# Tracing an antibody interface with human PPT2

The target was human lysosomal thioesterase PPT2.

Target sequence: SYKPVIVVHGLFDSSYSFRHLLEYINETHPGTVVTVLDLFDGRESLRPLWEQVQGFREAVVPIMAKAPQGVHLICYSQGGLVCRALLSVMDDHNVDSFISLSSPQMGQYGDTDYLKWLFPTSMRSNLYRICYSPWGQEFSICNYWHDPHHDDLYLNASSFLALINGERDHPNATVWRKNFLRVGHLVLIGGPDDGVITPWQSSFFGFYDANETVLEMEEQLVYLRDSFGLKTLLARGAIVRCPMAGISHTAWHSNRTLYETCIEPWLS

Starting antibody Fv, numbered sequentially along each chain: VH: QVQLVQSGAEVKKPGSSVKVSCKASGGTFSNYAISWVRQAPGQGLEYLGYIIPIYGTANYNEKFKGRVTITADKSTSTAYMELSSLRSEDTAVYYCARGSKYFDSTPYYMDVWGQGTMVTVSS VL: DVVMTQSPLSLPVTLGQPASISCRSSQSLVHSDGNTYLYWFQQRPGQSPRRLIYKVSNRDSGVPDRFSGSGSGTDFTLKISRVEAEDVGVYYCMQGTYWPPTFGQGTKLEIK

Backbone model:
């Protein structure tokens, strides 16, 4: 039989969004227990990411306990950051495949409709004034805002992303790295036609330098220093990169070809 | 200084396949998107798809009903476009074109073009 | 697909006179990164297309300064300040903001 699958949704999202993904899993892996976590839905997805991590942790513990053979995580958009933090803070997780579905793993630096709803007078060039304040860090989207032109403020103010990336000294960094390295496979999914994740290469741990030139994962300081285990995972052959063009941000969980190519092989 | 040199003209029968090559010289290959565009005689330009060799990802215009495949060989700096189930309306000049580095937000710059490959489909 | 509409489709011009080609998109071409991915290409008879302008107004290296691009949102223009004999050919606009990239119909520039 197949390992249970846990699904974690993204910003302004809910469990309903994954109905097509559930259908695909049922067709190819009949009998698989799939749990789409119905927490922090809609506006609740704006709560601080550490609060979300704690809530999702409490939800996954009983699921993992019932499945000593392991589980898989499929984590979409903002949910991929929640899941990565879960893998770092849980010393007893039994996750085999962590499938990151178009998640802003190295952060976000884009003018999107989401940001216009939240901060209608702001633009990406000045949003750092809000996000890198104690008040701004109470919003999830600011927890992974990554302005390449204000890296000093990011490194000082980020309450989430700079910490889980090991970009700022933290007493738990060694333990978090050890825990994250217990994952069997890290499956990175994203593509150039996403339209929301900016740069789209953030889903593959790439990100802008100060000139807005994208540096790949292997060029990032967090990779080179192996701050949270990316270099170790790549050396083990545990990182799977599955880019797919032609898919918009809201279509990753409802595209059959994407599922068959990038997700299905990892749901053992 | 980057040059794109394409394979030679081809004459094909309906129902067969054609594979056109596009070899890059004079620069880094894997970090650049390679696009394919065609032009039927006397007609405008039609975008077929692209590949980003460093990621190995390709995207295809849906108009071709899954008949197009775009690949790349990083070791030889060569991209390939294969079109199957050829029809007479596929008669066209097929161009490869290179954009700026893949590090841009979109891969579709197409600043360097190959010389074109005439593919004639006749019964 | 984003529809790109060029006008005119045929543009006879007297040597030395200005020329202007319009391109309109069916939706805004402003990308989430703040850029507008609108391009102009020139295809001389019997030749491959050549890019003239990228991101609305940026002239490629080697393109004469008599070519200029302008516009925003959905409306864009390519101007040639003084048409020369070598400018004969077909001009295409293209958008690269949305998949798939799409071209205008082309504008055939001819000398009267």
């Amino acid at each position: 039989s197949y390992k249970p699958v846990i699904v974690v949704h993204g910003l302004f999202d809910s469990s309903y969004s994954f109905r097509h993904l559930l259908e695909y899993i049922n067709e190819t892996h009949p009998g698989t227990v799939v749990t789409v976590l119905d927490l922090f839905d809609g506006r609740e997805s704006l709560r601080p990411l550490w609060e979300q991590v704690q809530g999702f942790r409490e939800a996954v513990v009983p699921i993992m306990a019932k499945a000593p053979q392991g589980v898989h995580l499929i984590c979409y958009s903002q949910g991929g950051l929640v899941c990565r933090a879960l893998l770092s803070v849980m010393d007893d997780h039994n996750v085999d495949s962590f499938i990151s579905l178009s998640s802003p793993q190295m952060g976000q630096y884009g003018d999107t409709d989401y940001l216009k709803w939240l901060f209608p007078t702001s633009m990406r060039s000045n949003l750092y004034r809000i996000c890198y304040s104690p008040w701004g860090q109470e919003f999830s989207i600011c927890n992974y805002w990554h302005d390449p032109h204000h890296d000093d403020l990011y490194l000082n103010a980020s309450s989430f992303l700079a910490l889980i990336n090991g970009e700022r000294d933290h007493p738990n960094a060694t333990v978090w790295r050890k825990n994250f390295l217990r994952v069997g496979h890290l499956v990175l999914i994203g593509g150039p036609d996403d339209g929301v994740i900016t740069p789209w290469q953030s889903s593959f741990f790439g990100f802008y330098d100060a000139n807005e030139t994208v540096l790949e994962m292997e060029e990032q300081l967090v990779y080179l220093r192996d701050s949270f285990g990316l270099k170790t995972l790549l050396a083990r052959g545990a990182i799977v990169r599955c880019p797919m063009a032609g898919i918009s941000h809201t279509a990753w969980h409802s595209n059959r070809t994407l599922y068959e190519t990038c997700i299905e092989p990892w749901l053992s | 200084q980057v040059q794109l040199v394409q394979s030679g003209a081809e004459v094909k029968k309906p129902g067969s396949s054609v594979k056109v090559s596009c070899k890059a010289s004079g620069g880094t290959f894997s970090n650049y998107a390679i696009s394919w565009v065609r032009q039927a005689p006397g007609q405008g330009l039609e975008y077929l798809g692209y590949i980003i060799p460093i990621y190995g990802t390709a995207n295809y215009n849906e108009k071709f009903k899954g008949r197009v495949t775009i690949t790349a060989d990083k070791s030889t700096s060569t991209a390939y476009m294969e079109l199957s189930s050829l029809r007479s309306e596929d008669t066209a000049v097929y161009y490869c074109a290179r954009g700026s580095k893949y590090f841009d937000s979109t891969p579709y710059y197409m600043d360097v073009w190959g010389q074109g490959t005439m593919v004639t489909v006749s019964s | 697909d984003v529809v790109m509409t060029q006008s005119p489709l045929s543009l006879p011009v007297t040597l030395g006179q200005p020329a202007s080609i319009s391109c309109r998109s069916s939706q805004s071409l402003v990308h989430s990164d703040g850029n507008t991915y609108l391009y102009w290409f020139q295809q001389r008879p019997g030749q491959s297309p050549r890019r003239l302008i990228y991101k609305v107004s940026n002239r490629d290296s080697g393109v004469p300064d008599r070519f200029s691009g302008s516009g925003s949102g959905t409306d864009f223009t390519l101007k040639i300040s003084r048409v020369e004999a070598e400018d004969v050919g077909v001009y295409y606009c293209m958008q690269g903001t949305y998949w798939p990239p799409t071209f205008g119909q082309g504008t055939k520039l001819e000398i009267k």

All structures and binding effects described here were computed, and only experiments could confirm them.

## Trial 1

Heavy-chain p.Phe103Tyr/p.Ser105Trp, both in CDR-H3, left computed binding as poor as at the start. The replacements added a hydroxyl to one ring and put a large indole in place of a small polar side chain. Neither design could be placed reliably on PPT2, so there were no trustworthy contacts to compare. The starting design remained the parent sequence.

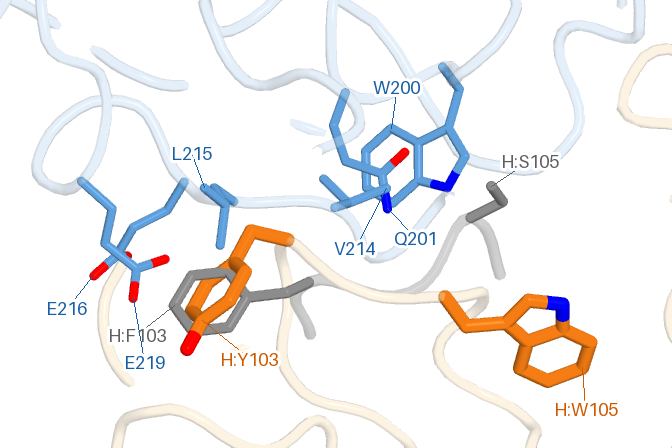
Heavy-chain p.Phe103Tyr/p.Ser105Trp near target Trp200, Gln201 and Glu216, with the old binder superimposed on the new pose, old side chains gray, new ones orange and target residues blue. Each close-up shows one of several predicted models, with close polar atoms joined by dashes; the description keeps to bonds found in a majority of the models.

## Trial 2

With heavy-chain p.Thr106Leu in CDR-H3, computed binding stayed equally poor. Leucine offered more nonpolar surface than threonine, but the antibody still had no well-defined position on the target. The replacement was dropped.

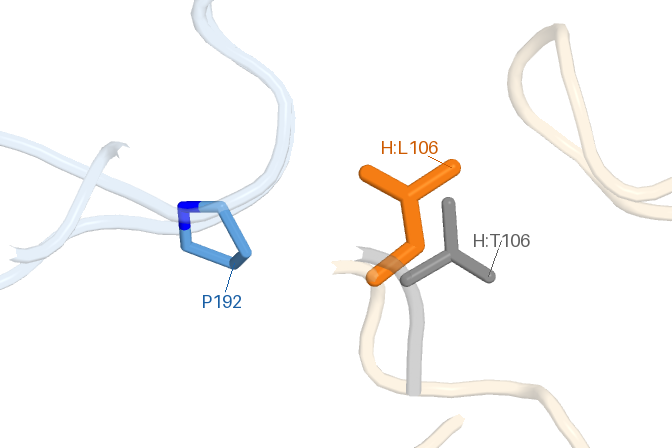
Heavy-chain p.Thr106Leu beside target Pro192.

## Trial 3

Heavy-chain p.Asn31Arg/p.Ser105Trp, in CDR-H1 and CDR-H3, was computed to be neutral. Adding a positive charge to one loop and aromatic bulk to another left the binding mode unresolved, and the parent sequence was unchanged.

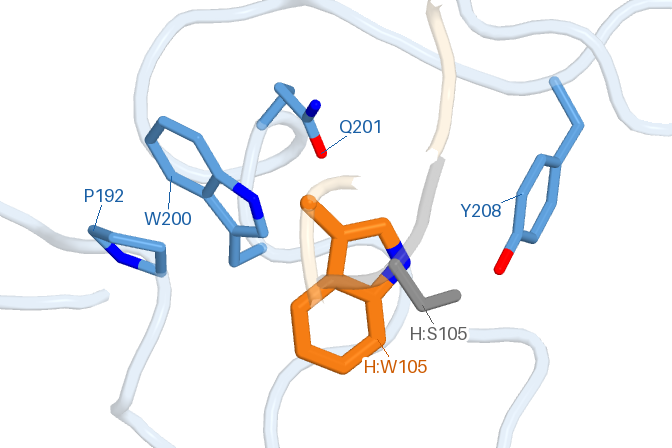
Heavy-chain p.Ser105Trp with target Pro192, Trp200, Gln201 and Tyr208.

## Trial 4

Heavy-chain p.Tyr102Trp/light-chain p.Ser32Thr, in CDR-H3 and CDR-L1, sent computed binding sharply up. The antibody now took a well-defined position. Heavy-chain Trp102 lay against target Trp200, Phe204 and Pro243, while light-chain Thr32 touched target Thr198 and hydrogen-bonded to it.

Two aromatic rings and a proline make a largely nonpolar surface, which a broad indole plausibly covered better than tyrosine could. This trial alone could not divide the credit between the replacements. Both entered the parent sequence.

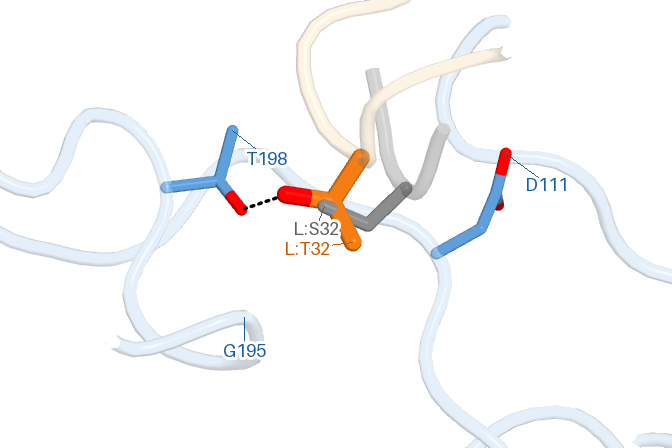
Light-chain p.Ser32Thr with target Asp111, Gly195 and Thr198.

## Trial 5

Computed binding held about level after heavy-chain p.Ile54Glu/p.Thr106Leu together with light-chain p.Thr32Ser. Heavy-chain position 54, in CDR-H2, made no lasting target contact with either side chain, whereas heavy-chain Leu106 reached target Pro192, which threonine had not.

Light-chain Ser32 moved its hydrogen bond from target Thr198 to the Gly195 backbone, and the backbone of light-chain Asp33 lost its bond to target Arg124. Gains and losses may have cancelled. Tolerance of the original serine also suggested that heavy-chain Trp102 had supplied most of the earlier gain. The parent sequence was retained.

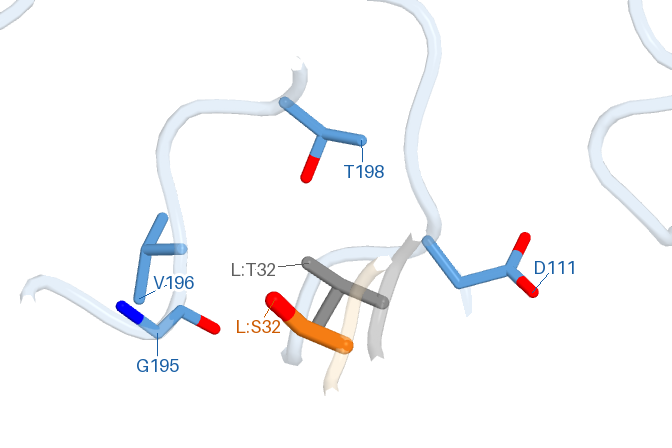
Light-chain p.Thr32Ser among target Asp111, Gly195, Val196 and Thr198.

## Trial 6

Heavy-chain p.Asn59Val/p.Phe103Tyr with light-chain p.Thr32Arg was computed to be strongly unfavorable. The antibody could no longer be positioned reliably, and the variant was discarded.

All three sites had made contacts in the parent sequence. Heavy-chain Asn59, in CDR-H2, hydrogen-bonded to the target Ala245 backbone. Heavy-chain Phe103 rested against target Gln201, Val214, Leu215 and Glu216, with its backbone bonded to Gln201, and light-chain Thr32 engaged target Thr198. Valine cannot form a side-chain hydrogen bond, tyrosine adds polarity, and arginine needs much more room than threonine, so any of them might have contributed.

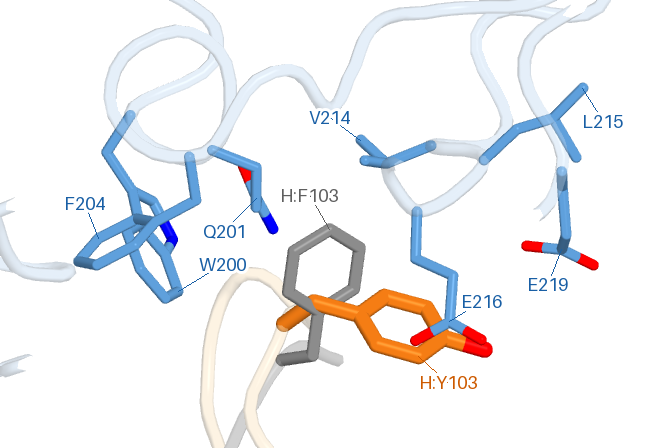
Heavy-chain p.Phe103Tyr with target residues including Gln201, Val214, Leu215 and Glu216.

## Trial 7

Heavy-chain p.Ile54Asp/light-chain p.Thr32Ser made little difference to computed binding. Like glutamate, aspartate at heavy-chain position 54 found no stable partner. Light-chain Ser32 touched target Gly195 but gave up the hydrogen bond to Thr198.

Other contacts shifted in both directions. For example, light-chain His31 gained a hydrogen bond to the target Pro192 backbone, while light-chain Asp33 lost its bond to target Arg124. The exchange appeared roughly even, and neither replacement was kept.

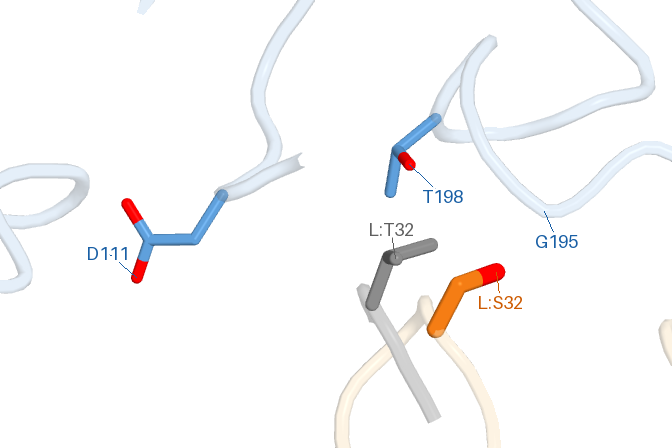
Light-chain p.Thr32Ser near target Asp111, Gly195 and Thr198.

## Trial 8

For heavy-chain p.Ile54Glu/p.Asn59Ser with light-chain p.Thr32Ser, computed binding went up. Heavy-chain Ser59 preserved the hydrogen bond to the target Ala245 backbone and also nestled against that residue, perhaps because a shorter donor allowed a closer approach. Heavy-chain Glu54 had no persistent contact, and light-chain Ser32 left target Thr198 and only grazed Arg124.

Hydrogen bonds from heavy-chain Tyr50 to target Ala245 and from light-chain Asp33 to target Arg124 disappeared, so the contacts did not readily explain the gain. All three replacements were carried forward.

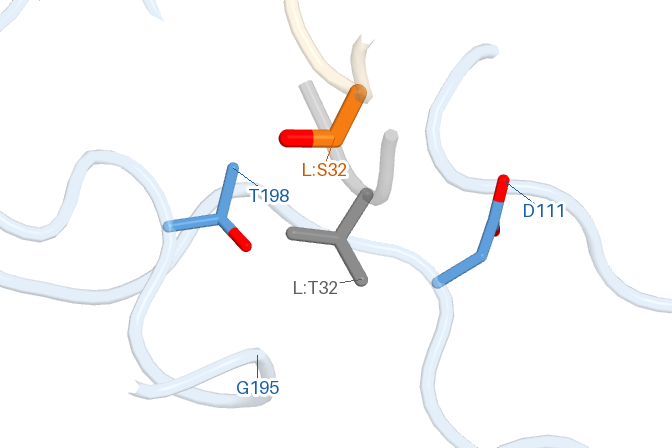
Target Asp111, Gly195 and Thr198 around light-chain p.Thr32Ser.

## Trial 9

Heavy-chain p.Ala33Tyr/p.Ser59Asn/p.Ser105His with light-chain p.His31Arg was computed to be favorable. In CDR-L1, where histidine had made no lasting contact, light-chain Arg31 formed a salt bridge with target Asp193 and a hydrogen bond to the Pro192 backbone. Its long, positively charged side chain was a natural match for a carboxylate beside a backbone carbonyl.

Heavy-chain Tyr33, in CDR-H1, reached target Ala245 as alanine had not. Heavy-chain Asn59 kept the hydrogen bond to that residue without serine's packing, and heavy-chain Tyr50 recovered its own bond there. Heavy-chain Tyr108 gained packing against target Asp193, while heavy-chain position 105 stayed peripheral. The arginine and the new tyrosine were plausible contributors, although neither was tested alone. All four replacements joined the parent sequence.

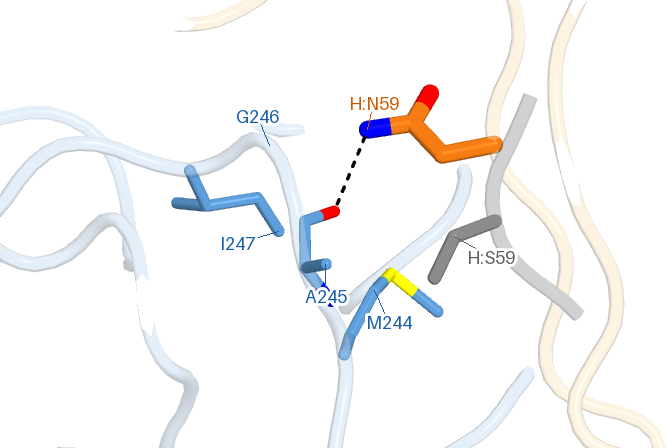
Heavy-chain p.Ser59Asn beside target Met244, Ala245, Gly246 and Ile247.

## Trial 10

Heavy-chain p.His105Ser/light-chain p.Pro101Arg left computed binding essentially unchanged. Heavy-chain position 105 only brushed the target with either side chain. In CDR-L3, light-chain Arg101 made a salt bridge with target Asp193, where proline had offered no stable contact.

However, heavy-chain Tyr108 lost its hydrogen bond and packing with that same aspartate and now lay against target Pro192. The new salt bridge may therefore have displaced an existing interaction with no net benefit. The parent sequence stood.

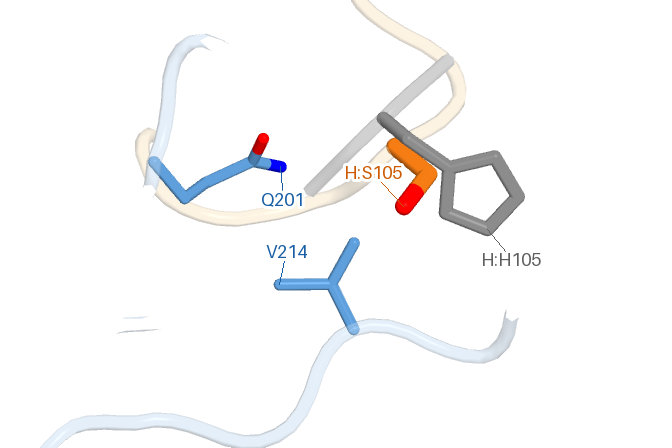
Heavy-chain p.His105Ser with target Gln201 and Val214.

## Trial 11

With heavy-chain p.Gly27Tyr in CDR-H1, computed binding went up slightly. Neither residue made sustained contact with PPT2. Elsewhere, heavy-chain Thr106 and Pro107 gained packing against target Pro192 and Ala245, respectively, while heavy-chain Thr57 lost packing against target Pro243.

Replacing glycine restricts a backbone, so an indirect effect on loop shape was possible, though the contacts did not establish one. The replacement was kept.

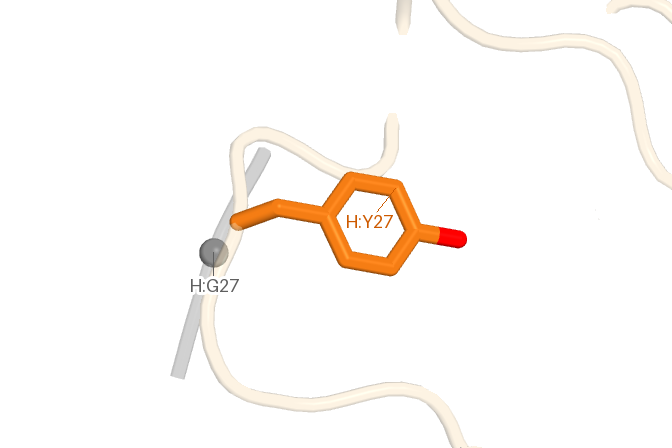
Heavy-chain p.Gly27Tyr, with no target residue near enough to be drawn.

## Trial 12

Heavy-chain p.His105Ser/light-chain p.Ser32Thr was computed to be about neutral. Heavy-chain position 105 skimmed target Pro192 and Trp200 both before and after.

In this parent sequence, light-chain Ser32 already touched target Gly110, hydrogen-bonded to Thr198 and paired backbone to backbone with Asp111. Threonine preserved all this and added packing against target Asp111 and Thr112. The extra methyl group apparently mattered little once a small hydroxyl-bearing residue was present. Neither replacement was adopted.

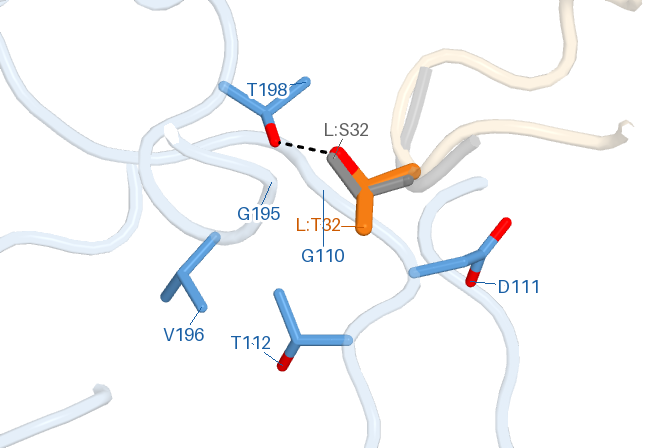
Light-chain p.Ser32Thr with target residues including Gly110, Asp111, Thr112 and Thr198.

## Trial 13

After heavy-chain p.Gly99Ser/p.Ser100Gly/p.His105Thr, all in CDR-H3, computed binding hardly moved. Heavy-chain positions 99 and 100 had no regular target contact in either design, and Thr105 met target Trp200 and Pro192 as lightly as histidine had. This fitted a minor role in recognition for these side chains, despite their place in a central loop. The parent sequence stayed as it was.

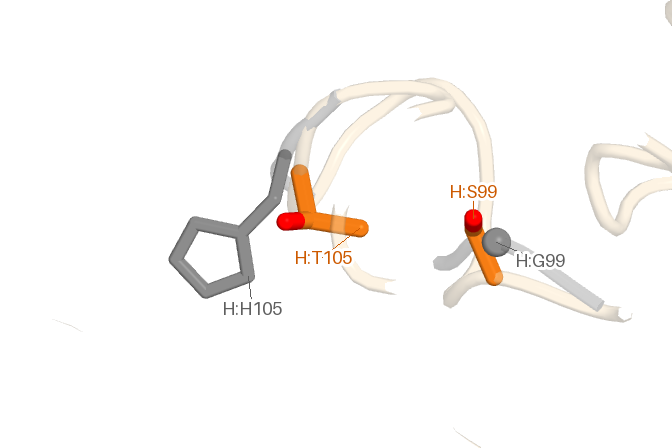
Heavy-chain p.Gly99Ser/p.His105Thr, with no target residue close enough to appear.

## Trial 14

With heavy-chain p.Ala58Lys/p.Phe103Tyr and light-chain p.Trp99Tyr, computed binding went down. Heavy-chain position 58, in CDR-H2, still only grazed target Met244 and Thr257, and light-chain position 99, in CDR-L3, still lay against target Gly246.

Heavy-chain Tyr103 kept the backbone bond to target Gln201 and gained a hydrogen bond to Glu216, but lost packing against Gln201, Val214 and Leu215. The packing that heavy-chain Thr106 and Pro107 had gained in trial 11 also vanished. Satisfying the hydroxyl may have drawn the ring out of its seat, although the accompanying replacements could have contributed. The variant was rejected.

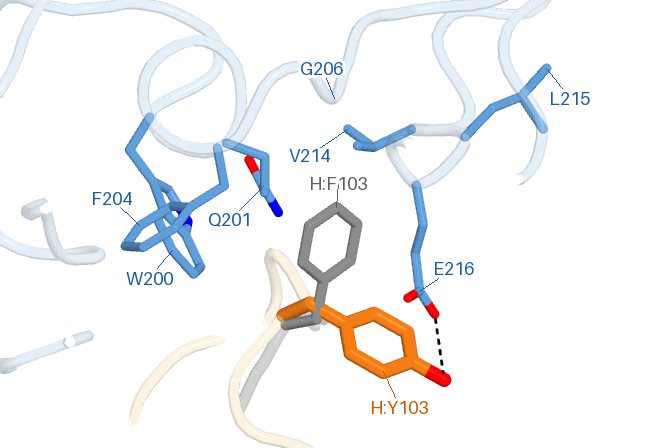
Heavy-chain p.Phe103Tyr amid target residues including Gln201, Phe204, Val214, Leu215 and Glu216.

## The resulting design

The best design came from trial 11, with computed binding far above that of the start. It carried heavy-chain p.Gly27Tyr/p.Ala33Tyr/p.Ile54Glu/p.Tyr102Trp/p.Ser105His and light-chain p.His31Arg.

Final sequence: VH: QVQLVQSGAEVKKPGSSVKVSCKASGYTFSNYYISWVRQAPGQGLEYLGYIIPEYGTANYNEKFKGRVTITADKSTSTAYMELSSLRSEDTAVYYCARGSKWFDHTPYYMDVWGQGTMVTVSS VL: DVVMTQSPLSLPVTLGQPASISCRSSQSLVRSDGNTYLYWFQQRPGQSPRRLIYKVSNRDSGVPDRFSGSGSGTDFTLKISRVEAEDVGVYYCMQGTYWPPTFGQGTKLEIK

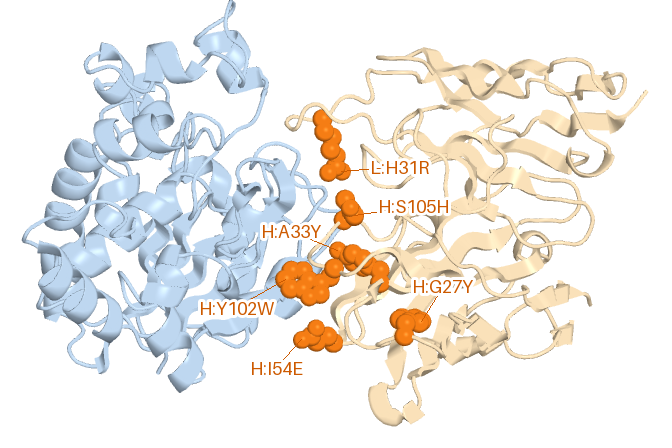
The whole final complex, with the target pale blue, the binder pale orange and side chains that differ from the start as orange spheres.

## What the predictions favored

The predictions favored an aromatic core in CDR-H3, with heavy-chain Trp102 against target Trp200, Phe204, Arg241 and Pro243, and heavy-chain Phe103 against target Gln201 and Val214 to Glu216. Along target Arg241 to Ala245, heavy-chain Tyr33, Ile52 and Tyr55 supplied packing, while heavy-chain Tyr50, Thr57 and an asparagine or serine at position 59 hydrogen-bonded to the target backbone.

At target Asp193, the favored partners were a positive charge from light-chain Arg31 and a hydrogen bond from heavy-chain Tyr108. Light-chain position 32 suited serine or threonine near target Thr198.

The predictions argued for caution with tyrosine at heavy-chain 103, valine at heavy-chain 59 and arginine at light-chain 32, although each was tried only in combination, as were heavy-chain Lys58 and light-chain Tyr99. They showed little reward for varying heavy-chain position 105, or for offering target Asp193 another arginine at the expense of a partner it already had.